The starting design was a 64-residue minibinder against the Activator of Hsp90 ATPase homologue 1/2-like C-terminal domain-containing protein from Brevibacterium. Every structure and binding outcome here was computed, and none was measured.

Target sequence: MTATISLGADIEHPVAAVWNAFADTGQRVRWGVPEGEEMVCDIDEFRPGGSIRARCGSPGALEFVSTGQYCALVTERHIVTTETLTRDDEILSTAIITWTLTATSTGTRVELVDQVVSFVGQGMIDGHRNGHDICLRQLGEFLNS

Starting design: MSFADIDDVYEIVKNPEIRLDYTLEERRRFVELLNKFAEERKKSGGATLEEIEELLKKAKEEVK

Here is the predicted structure of the unmutated complex.
């Protein structure tokens, strides 16, 4: 099952600050997982061709593994990644995710396009959409704090 | 970058009646093809639906 998810948010912070929230692993794990979930990044090589590996899920039971790579990085403009979500060696979904940052008069416009293939039906696509929506709100809140 | 809402995901993984149109080998091969496609393309805006479906078809053919 294949879908394209497009979401965006206006963040009242300079593009450099928003970029650092993506580039700094310590920052990303605070906003980049829905509240009530936990993310631990084992590998985060923030450079073109760099590897990504994170464990995610309920606190104390990080059952999901997200793996991928940085396919493109344009400082303060674009991030293109792949992401494969696995549980117990079962591949649940894989995606190409594109983030775009555009400076505005009041801050930064953040947009994402997630092109996902779910091997486990619509619920995974809903999970991607809802997770992204939650995390975009949390990004703004994180930067305000 | 952002992780999925696990409330949506847990219902799927708890219920073994998940629809599985692809074997593990096919999924692994598709992941490899998608990663190569994304790396070679190095382009914002992502893949088209047709390009993704072509990679899925290719993965099934190669595993056979």
């Amino acid at each position: 099952m294949t879908a394209t998810i497009s979401l965006g948010a206006d963040i009242e912070h300079p593009v450099a600050a928003v970029w650092n929230a993506f580039a700094d692993t310590g920052q990303r794990v605070r906003w980049g997982v829905p509240e009530g979930e936990e993310m631990v990044c084992d590998i985060d090589e923030f450079r073109p061709g760099g590897s990504i590996r994170a464990r995610c899920g309920s606190p104390g039971a990080l059952e999901f593994v997200s793996t991928g790579q940085y396919c493109a990085l344009v400082t303060e403009r674009h991030i293109v990644t792949t992401e494969t979500l696995t549980r117990d060696d079962e591949i649940l979904s894989t995606a190409i995710i594109t983030w775009t940052l555009t400076a505005t008069s009041t801050g930064t416009r953040v947009e994402l396009v997630d092109q996902v293939v779910s091997f486990v039906g619509q619920g995974m696509i809903d999970g991607h959409r809802n997770g992204h929506d939650i995390c975009l709100r949390q990004l703004g809140e994180f930067l305000n704090s | 970058m952002s992780f999925a809402d696990i409330d949506d995901v847990y219902e799927i993984v708890k219920n073994p009646e998940i629809r599985l149109d692809y074997t593990l080998e096919e999924r692994r091969r598709f992941v490899e093809l998608l990663n190569k496609f994304a790396e070679e393309r190095k382009k914002s805006g992502g893949a088209t639906l047709e390009e993704i479906e072509e990679l899925l078809k290719k993965a099934k053919e190669e595993v056979k």

The binder had three helices. Its N-terminal loop lay along the target, with binder F3 among target V33, C56, F64 and L85. Helix 1 ran between target F64 and the target stretch from V120 to N130. Helix 2 crossed the target's strands at T82, I91, T94 and I96, while helix 3 reached target V117 and F119.

Each variant was made from the best design so far, the incumbent, and compared with it. Mutations always refer to the binder.

## Variant 1: I12->S

Applied to the starting design, I12->S was predicted to favor binding strongly. In helix 1, isoleucine had rested against target V120, G123 and M124. Serine kept those neighbors and added hydrogen bonds to the backbone of target V120, G121, G123 and M124. A small residue probably fitted better against this glycine-rich stretch of exposed backbone. The variant became the incumbent.

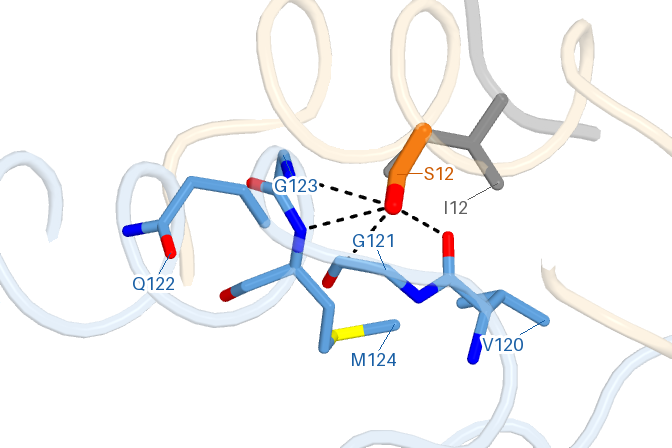
I12->S beside target V120 to M124, with the old side chain gray, the new one orange and target residues blue. The close-ups each come from a single predicted structure, whose polar contacts are dashed; the discussion ignores those that don't recur across predictions.

## Variant 2: S12->A

With S12->A, the binder's predicted hold on the target was about unchanged. Alanine gave up the hydrogen bonds and the contact with target M124 but still met V120 and G123. This suggests that serine's advantage over isoleucine lay more in its size than in its hydroxyl. The incumbent kept S12.

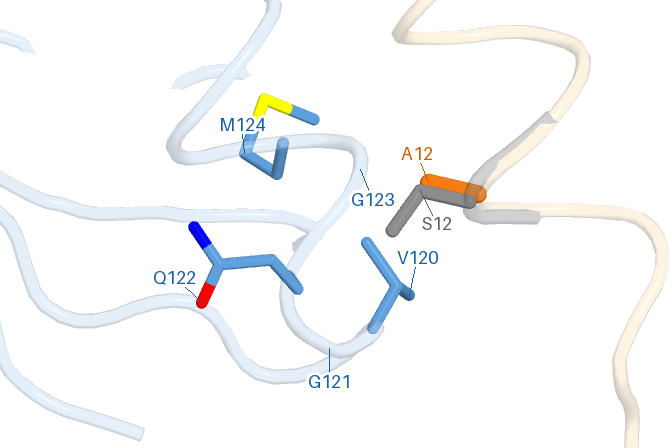
S12->A beside target V120 to M124.

## Variant 3: R28->L and F30->Y

R28->L with F30->Y seemed to hurt predicted binding. In helix 2, leucine touched target I91 just as arginine had. Tyrosine kept target V117 and F119 but lost T94. Its hydroxyl may have suited this largely nonpolar patch poorly, though the pairing left the cause open. Neither mutation was kept.

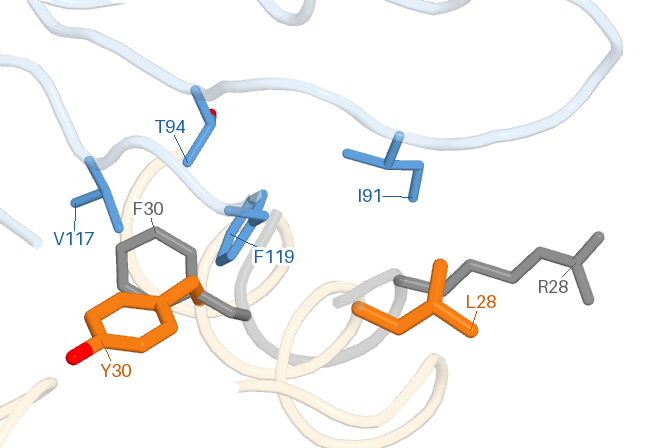
R28->L and F30->Y with target I91, T94, V117 and F119.

## Variant 4: I6->N and Y10->F

Applied to the incumbent, I6->N and Y10->F strongly disfavored modelled binding. In helix 1, asparagine gained a hydrogen bond to target E37 but lost S58, while phenylalanine could not reproduce tyrosine's hydrogen bond to target E63. The new polar contact apparently did not make up for the loss of a hydrophobic side chain and a hydroxyl. The incumbent stood.

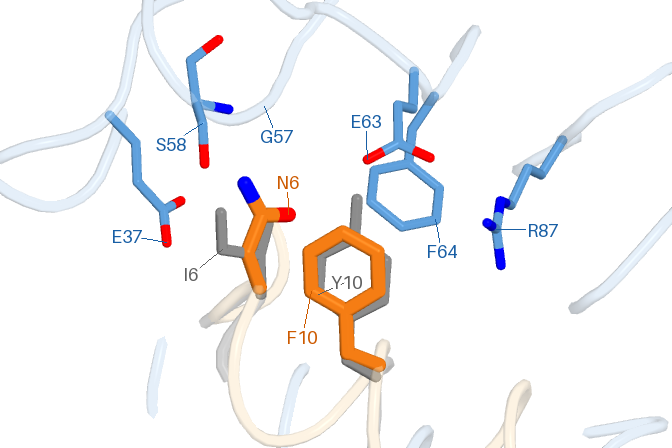
I6->N and Y10->F with target E37, S58, E63 and F64.

## Variant 5: S2->K and D8->S

With S2->K and D8->S, the computed hold loosened. Lysine in the N-terminal loop still touched target H132 but lacked serine's hydrogen bond to it and contact with W99. In helix 1, the new serine retained target D126 but lost G127 and the hydrogen bond to N130. Either loss could have mattered, and both mutations were dropped.

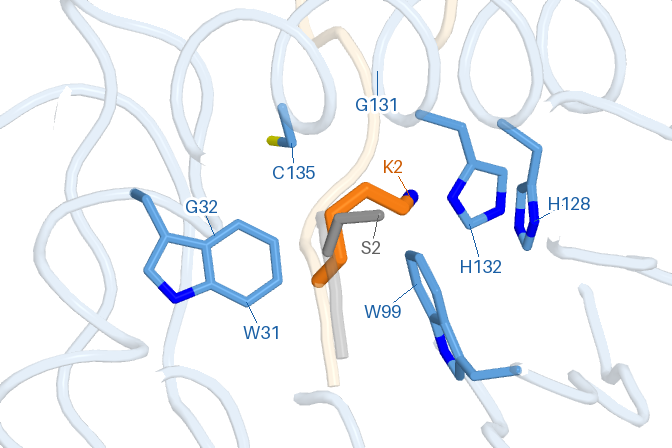
S2->K with target G32, W99, H132 and C135.

## Variant 6: F37->P

F37->P appeared to hurt predicted binding badly. Phenylalanine in helix 2 had leaned on target I96, whereas proline made no consistent target contact. Binder F30 also lost target F119. Proline lacks the amide hydrogen a helix needs, so it probably disturbed the helix as well as removing a hydrophobic contact. F37 stayed.

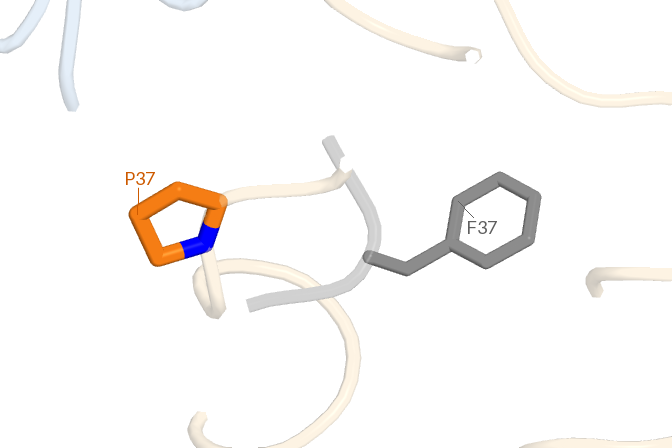
F37->P, with the old binder laid onto the new pose.

## Variant 7: I6->N

Applied alone to the incumbent, I6->N was predicted to disfavor binding. Isoleucine had covered target E37, G57, S58 and F64. Asparagine touched only target E37 and lost the backbone hydrogen bond to it, suggesting that this site prefers a nonpolar side chain. The penalty was milder than in variant 4, hinting that Y10->F had contributed there. I6 was retained.

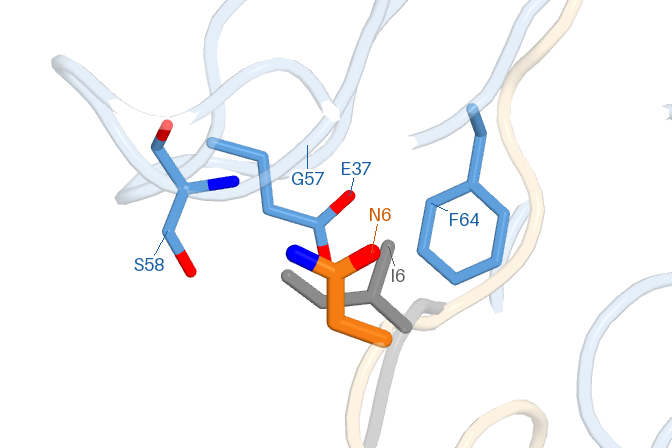
I6->N with target E37, G57, S58 and F64.

## Variant 8: D5->I and I52->Q

With D5->I and I52->Q, the modelled hold loosened sharply. Isoleucine in the N-terminal loop removed a like charge near target E37, but the backbone hydrogen bond with target G127 and the contact with N130 went too. In helix 3, glutamine exchanged contact with target T2 for a hydrogen bond to T98. Binder F3 also lost target F64, so the loop may have been displaced, though neither mutation was isolated. Both were discarded.

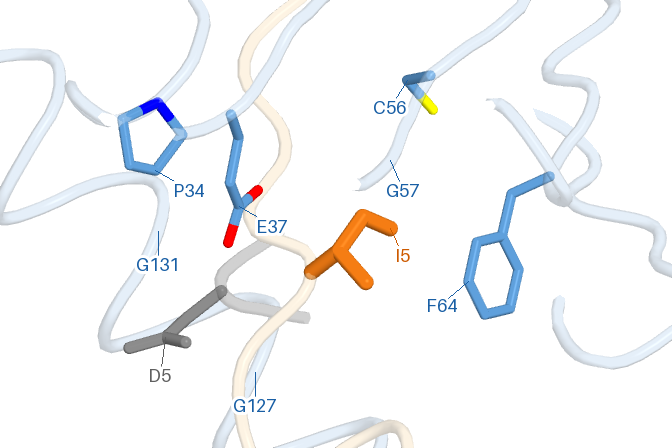
D5->I with target E37, F64 and G127.

## Variant 9: Y10->F and R28->W

Y10->F with R28->W seemed to hurt computed binding. Phenylalanine stayed against target F64 without the hydrogen bond to E63, and tryptophan took over arginine's contact with target I91. Binder S12 also lost its bond to target G121. The contacts did not settle which mutation was responsible, and the incumbent remained.

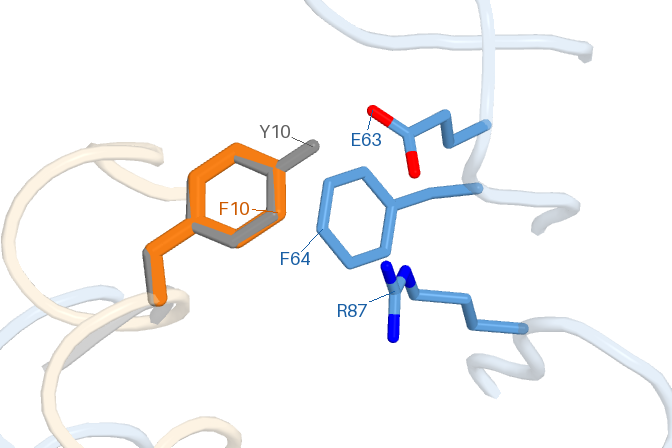
Y10->F with target E63, F64 and R87.

## Variant 10: S12->M and Y22->V

Applied to the incumbent, S12->M and Y22->V strongly disfavored predicted binding. Methionine touched target V120, G121 and G123 without serine's hydrogen bonds, while valine, in the loop before helix 2, still met target F119. Since alanine had managed without those bonds, bulk was the likelier problem at position 12, although losing the ring at 22 may also have counted. Neither was adopted.

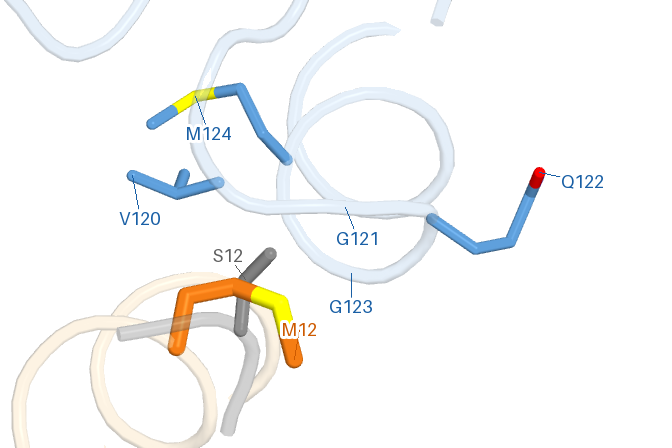
S12->M beside target V120 to M124.

## Variant 11: I6->R and E53->K

With I6->R and E53->K, the predicted hold loosened greatly. Arginine formed no salt bridge with target E37, and it lost the backbone hydrogen bond there along with target G57 and S58. Position 53 in helix 3 only grazed target T2 before and after. That made position 6 the likelier cause, and the incumbent stood.

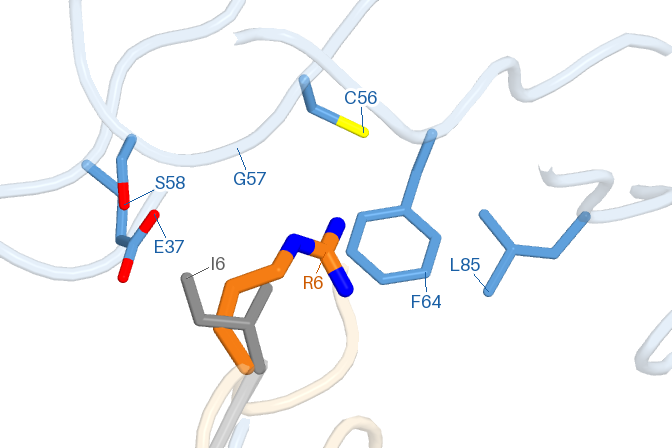
I6->R with target E37, G57, S58 and F64.

## Variant 12: R27->M

R27->M appeared to hurt modelled binding severely. Arginine in helix 2 had formed a salt bridge with target E90, hydrogen-bonded to the backbone of I91 and lain against I91 and F119. Methionine can supply neither polar interaction, so an anchor was probably lost. The variant could not be placed reliably on the target, leaving its contacts unknown. R27 stayed.

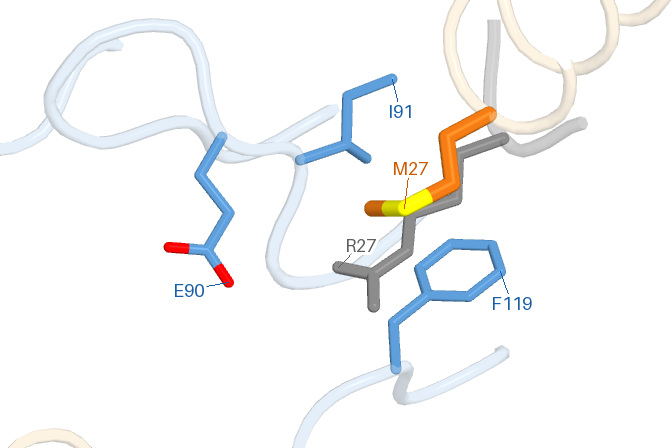
R27->M with target E90, I91 and F119.

## Variant 13: I6->P and S12->A

Applied to the incumbent, I6->P and S12->A disfavored computed binding. Proline met target P34 and E37 but lost G57, S58, F64 and the backbone hydrogen bond to E37. Alanine touched only target G123. Because S12->A alone had been about neutral, proline was the more probable cause. The pair was set aside.

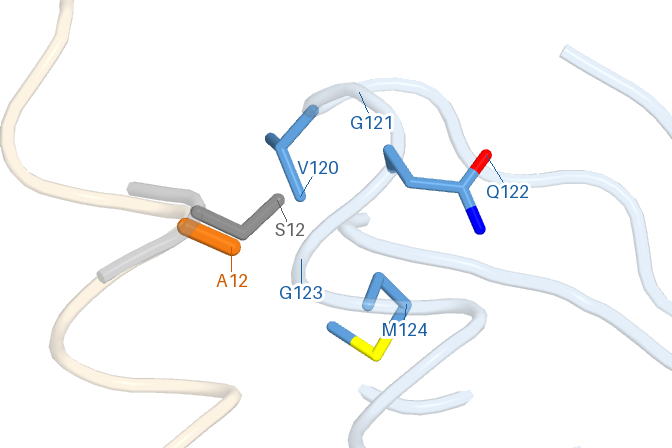
S12->A beside target V120 to M124.

## Variant 14: Y10->L and L49->I

With Y10->L and L49->I, the expected hold was about unchanged. Leucine kept target F64 while giving up the hydrogen bond to E63, and isoleucine in helix 3 preserved contact with target T2. That hydrogen bond therefore looked dispensable, and its loss alone was a poor explanation for variants 4 and 9. The incumbent was retained.

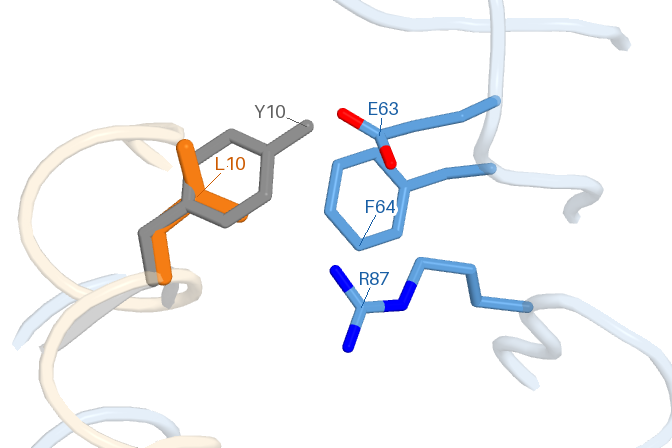
Y10->L with target E63, F64 and R87.

## Variant 15: V13->I and I18->N

V13->I with I18->N seemed to help predicted binding. In helix 1, the larger isoleucine kept target L92 and V120 and also reached F64 and R87. In the following loop, N18 formed a backbone-to-backbone hydrogen bond with target G121, as did binder L20 with target F119, although binder S12 lost some contacts. Fuller packing, a better-seated loop or both could explain the gain. This variant became the incumbent.

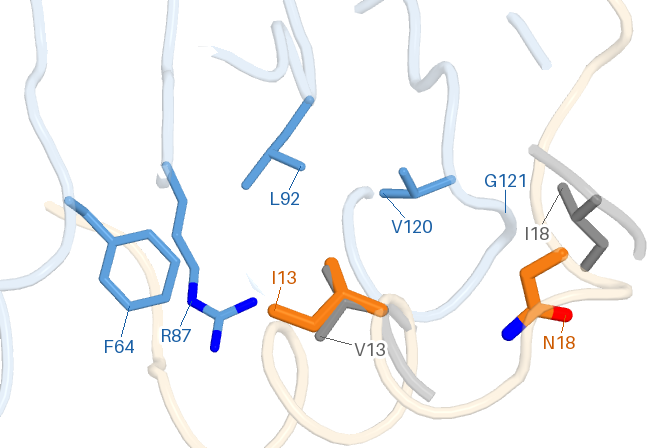
V13->I and I18->N with target F64, R87, L92, V120 and G121.

## Variant 16: N35->F and K42->R

Applied to the new incumbent, N35->F and K42->R were predicted to disfavor binding. In helix 2, phenylalanine spread over target Q69, C71 and T82 but lost asparagine's hydrogen bond to T82. Arginine settled against target A72, which lysine had only brushed. The added bulk may not have repaid the lost polar contact, though neither mutation was tested alone. Neither was kept.

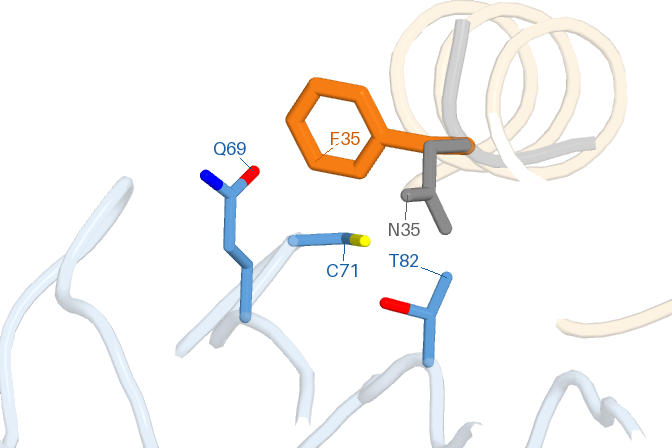
N35->F with target Q69, C71 and T82.

## Variant 17: E39->S and A47->I

With E39->S and A47->I, the modelled hold tightened. Position 39 in helix 2 remained at the fringe of target Q69 and C71. In the next loop, isoleucine kept the backbone hydrogen bond to target Q115 and added packing against I96 and Q115. That extra nonpolar coverage was the more visible explanation, but a contribution from serine could not be excluded. Both mutations were carried forward.

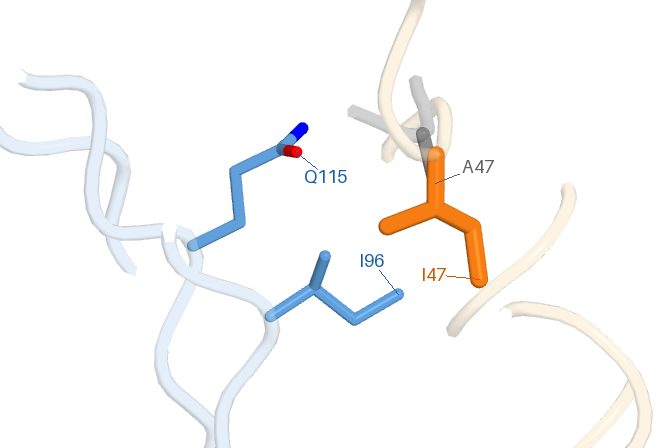
A47->I with target I96 and Q115.

## Variant 18: K42->A

K42->A appeared to help computed binding. Lysine in helix 2 had only skimmed target C71 and A72, whereas alanine sat against C71 and V80. Binder S39 also gained a hydrogen bond to target Q69. A short nonpolar side chain probably let this part of the helix nestle against the strands, consistent with the poorer result when arginine was present. The variant became the incumbent.

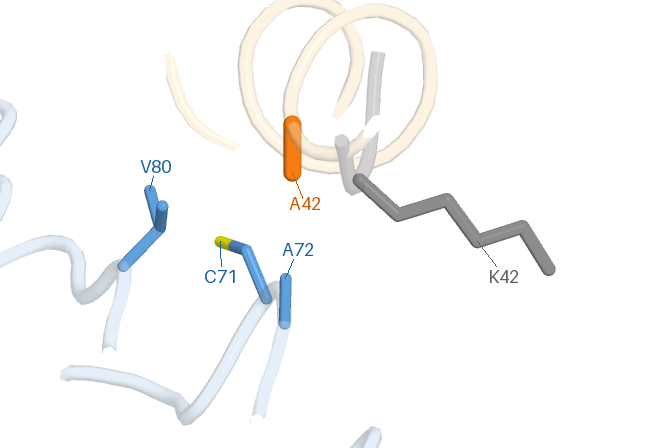
K42->A with target C71, A72 and V80.

## Variant 19: S12->Y and L56->W

Applied to the incumbent, S12->Y and L56->W strongly disfavored predicted binding. Tyrosine lay against target G121, Q122 and G123 without serine's hydrogen bonds, and binder I13 lost target L92. Tryptophan in helix 3 kept leucine's contacts with target V117 and F119. Crowding at position 12 would fit the isoleucine and methionine results, though tryptophan may have contributed. The incumbent stood.

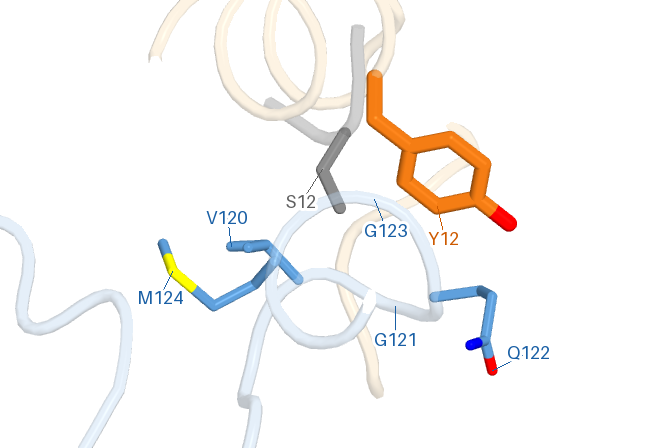
S12->Y beside target V120 to M124.

## The resulting design

The best design was variant 18, with predicted binding far better than the start and a confidently modelled interface. It carried I12->S, V13->I, I18->N, E39->S, K42->A and A47->I.

Final design: MSFADIDDVYESIKNPENRLDYTLEERRRFVELLNKFASERAKSGGITLEEIEELLKKAKEEVK

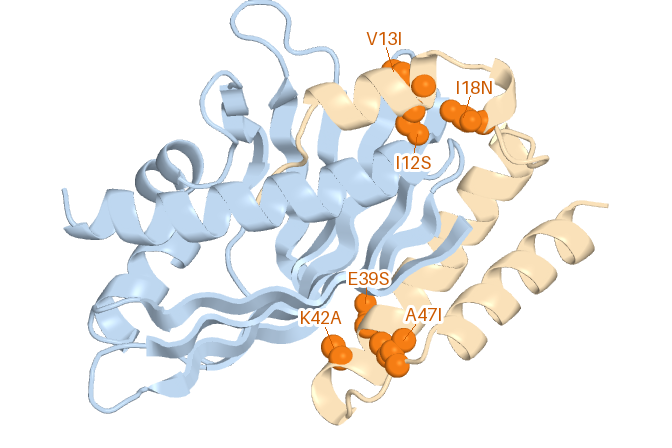
The final complex, with the target pale blue, the binder pale orange and side chains that differ from the start as orange spheres.

In the binder's first helix, the predictions favored a small residue at 12, serine or alanine, against target V120 to M124, and isoleucine at 6 beside target F64. In helix 2 they favored arginine at 27 for target E90, phenylalanine over proline at 37, and alanine at 42 against target C71 and V80. Binder I13 with N18, and S39 with I47, were favored as pairs. Binder F3, V9, V31 and L34 supplied nonpolar contacts but were never varied, while position 10 tolerated leucine alongside L49->I.

The predictions argued against bulk at binder position 12, asparagine at 6, proline within helix 2 and removal of the charge at 27. On the weaker evidence of paired mutations, they also favored avoiding arginine or proline at 6, keeping binder F30, and preserving the hydrogen bonds of binder S2, D5, D8 and N35.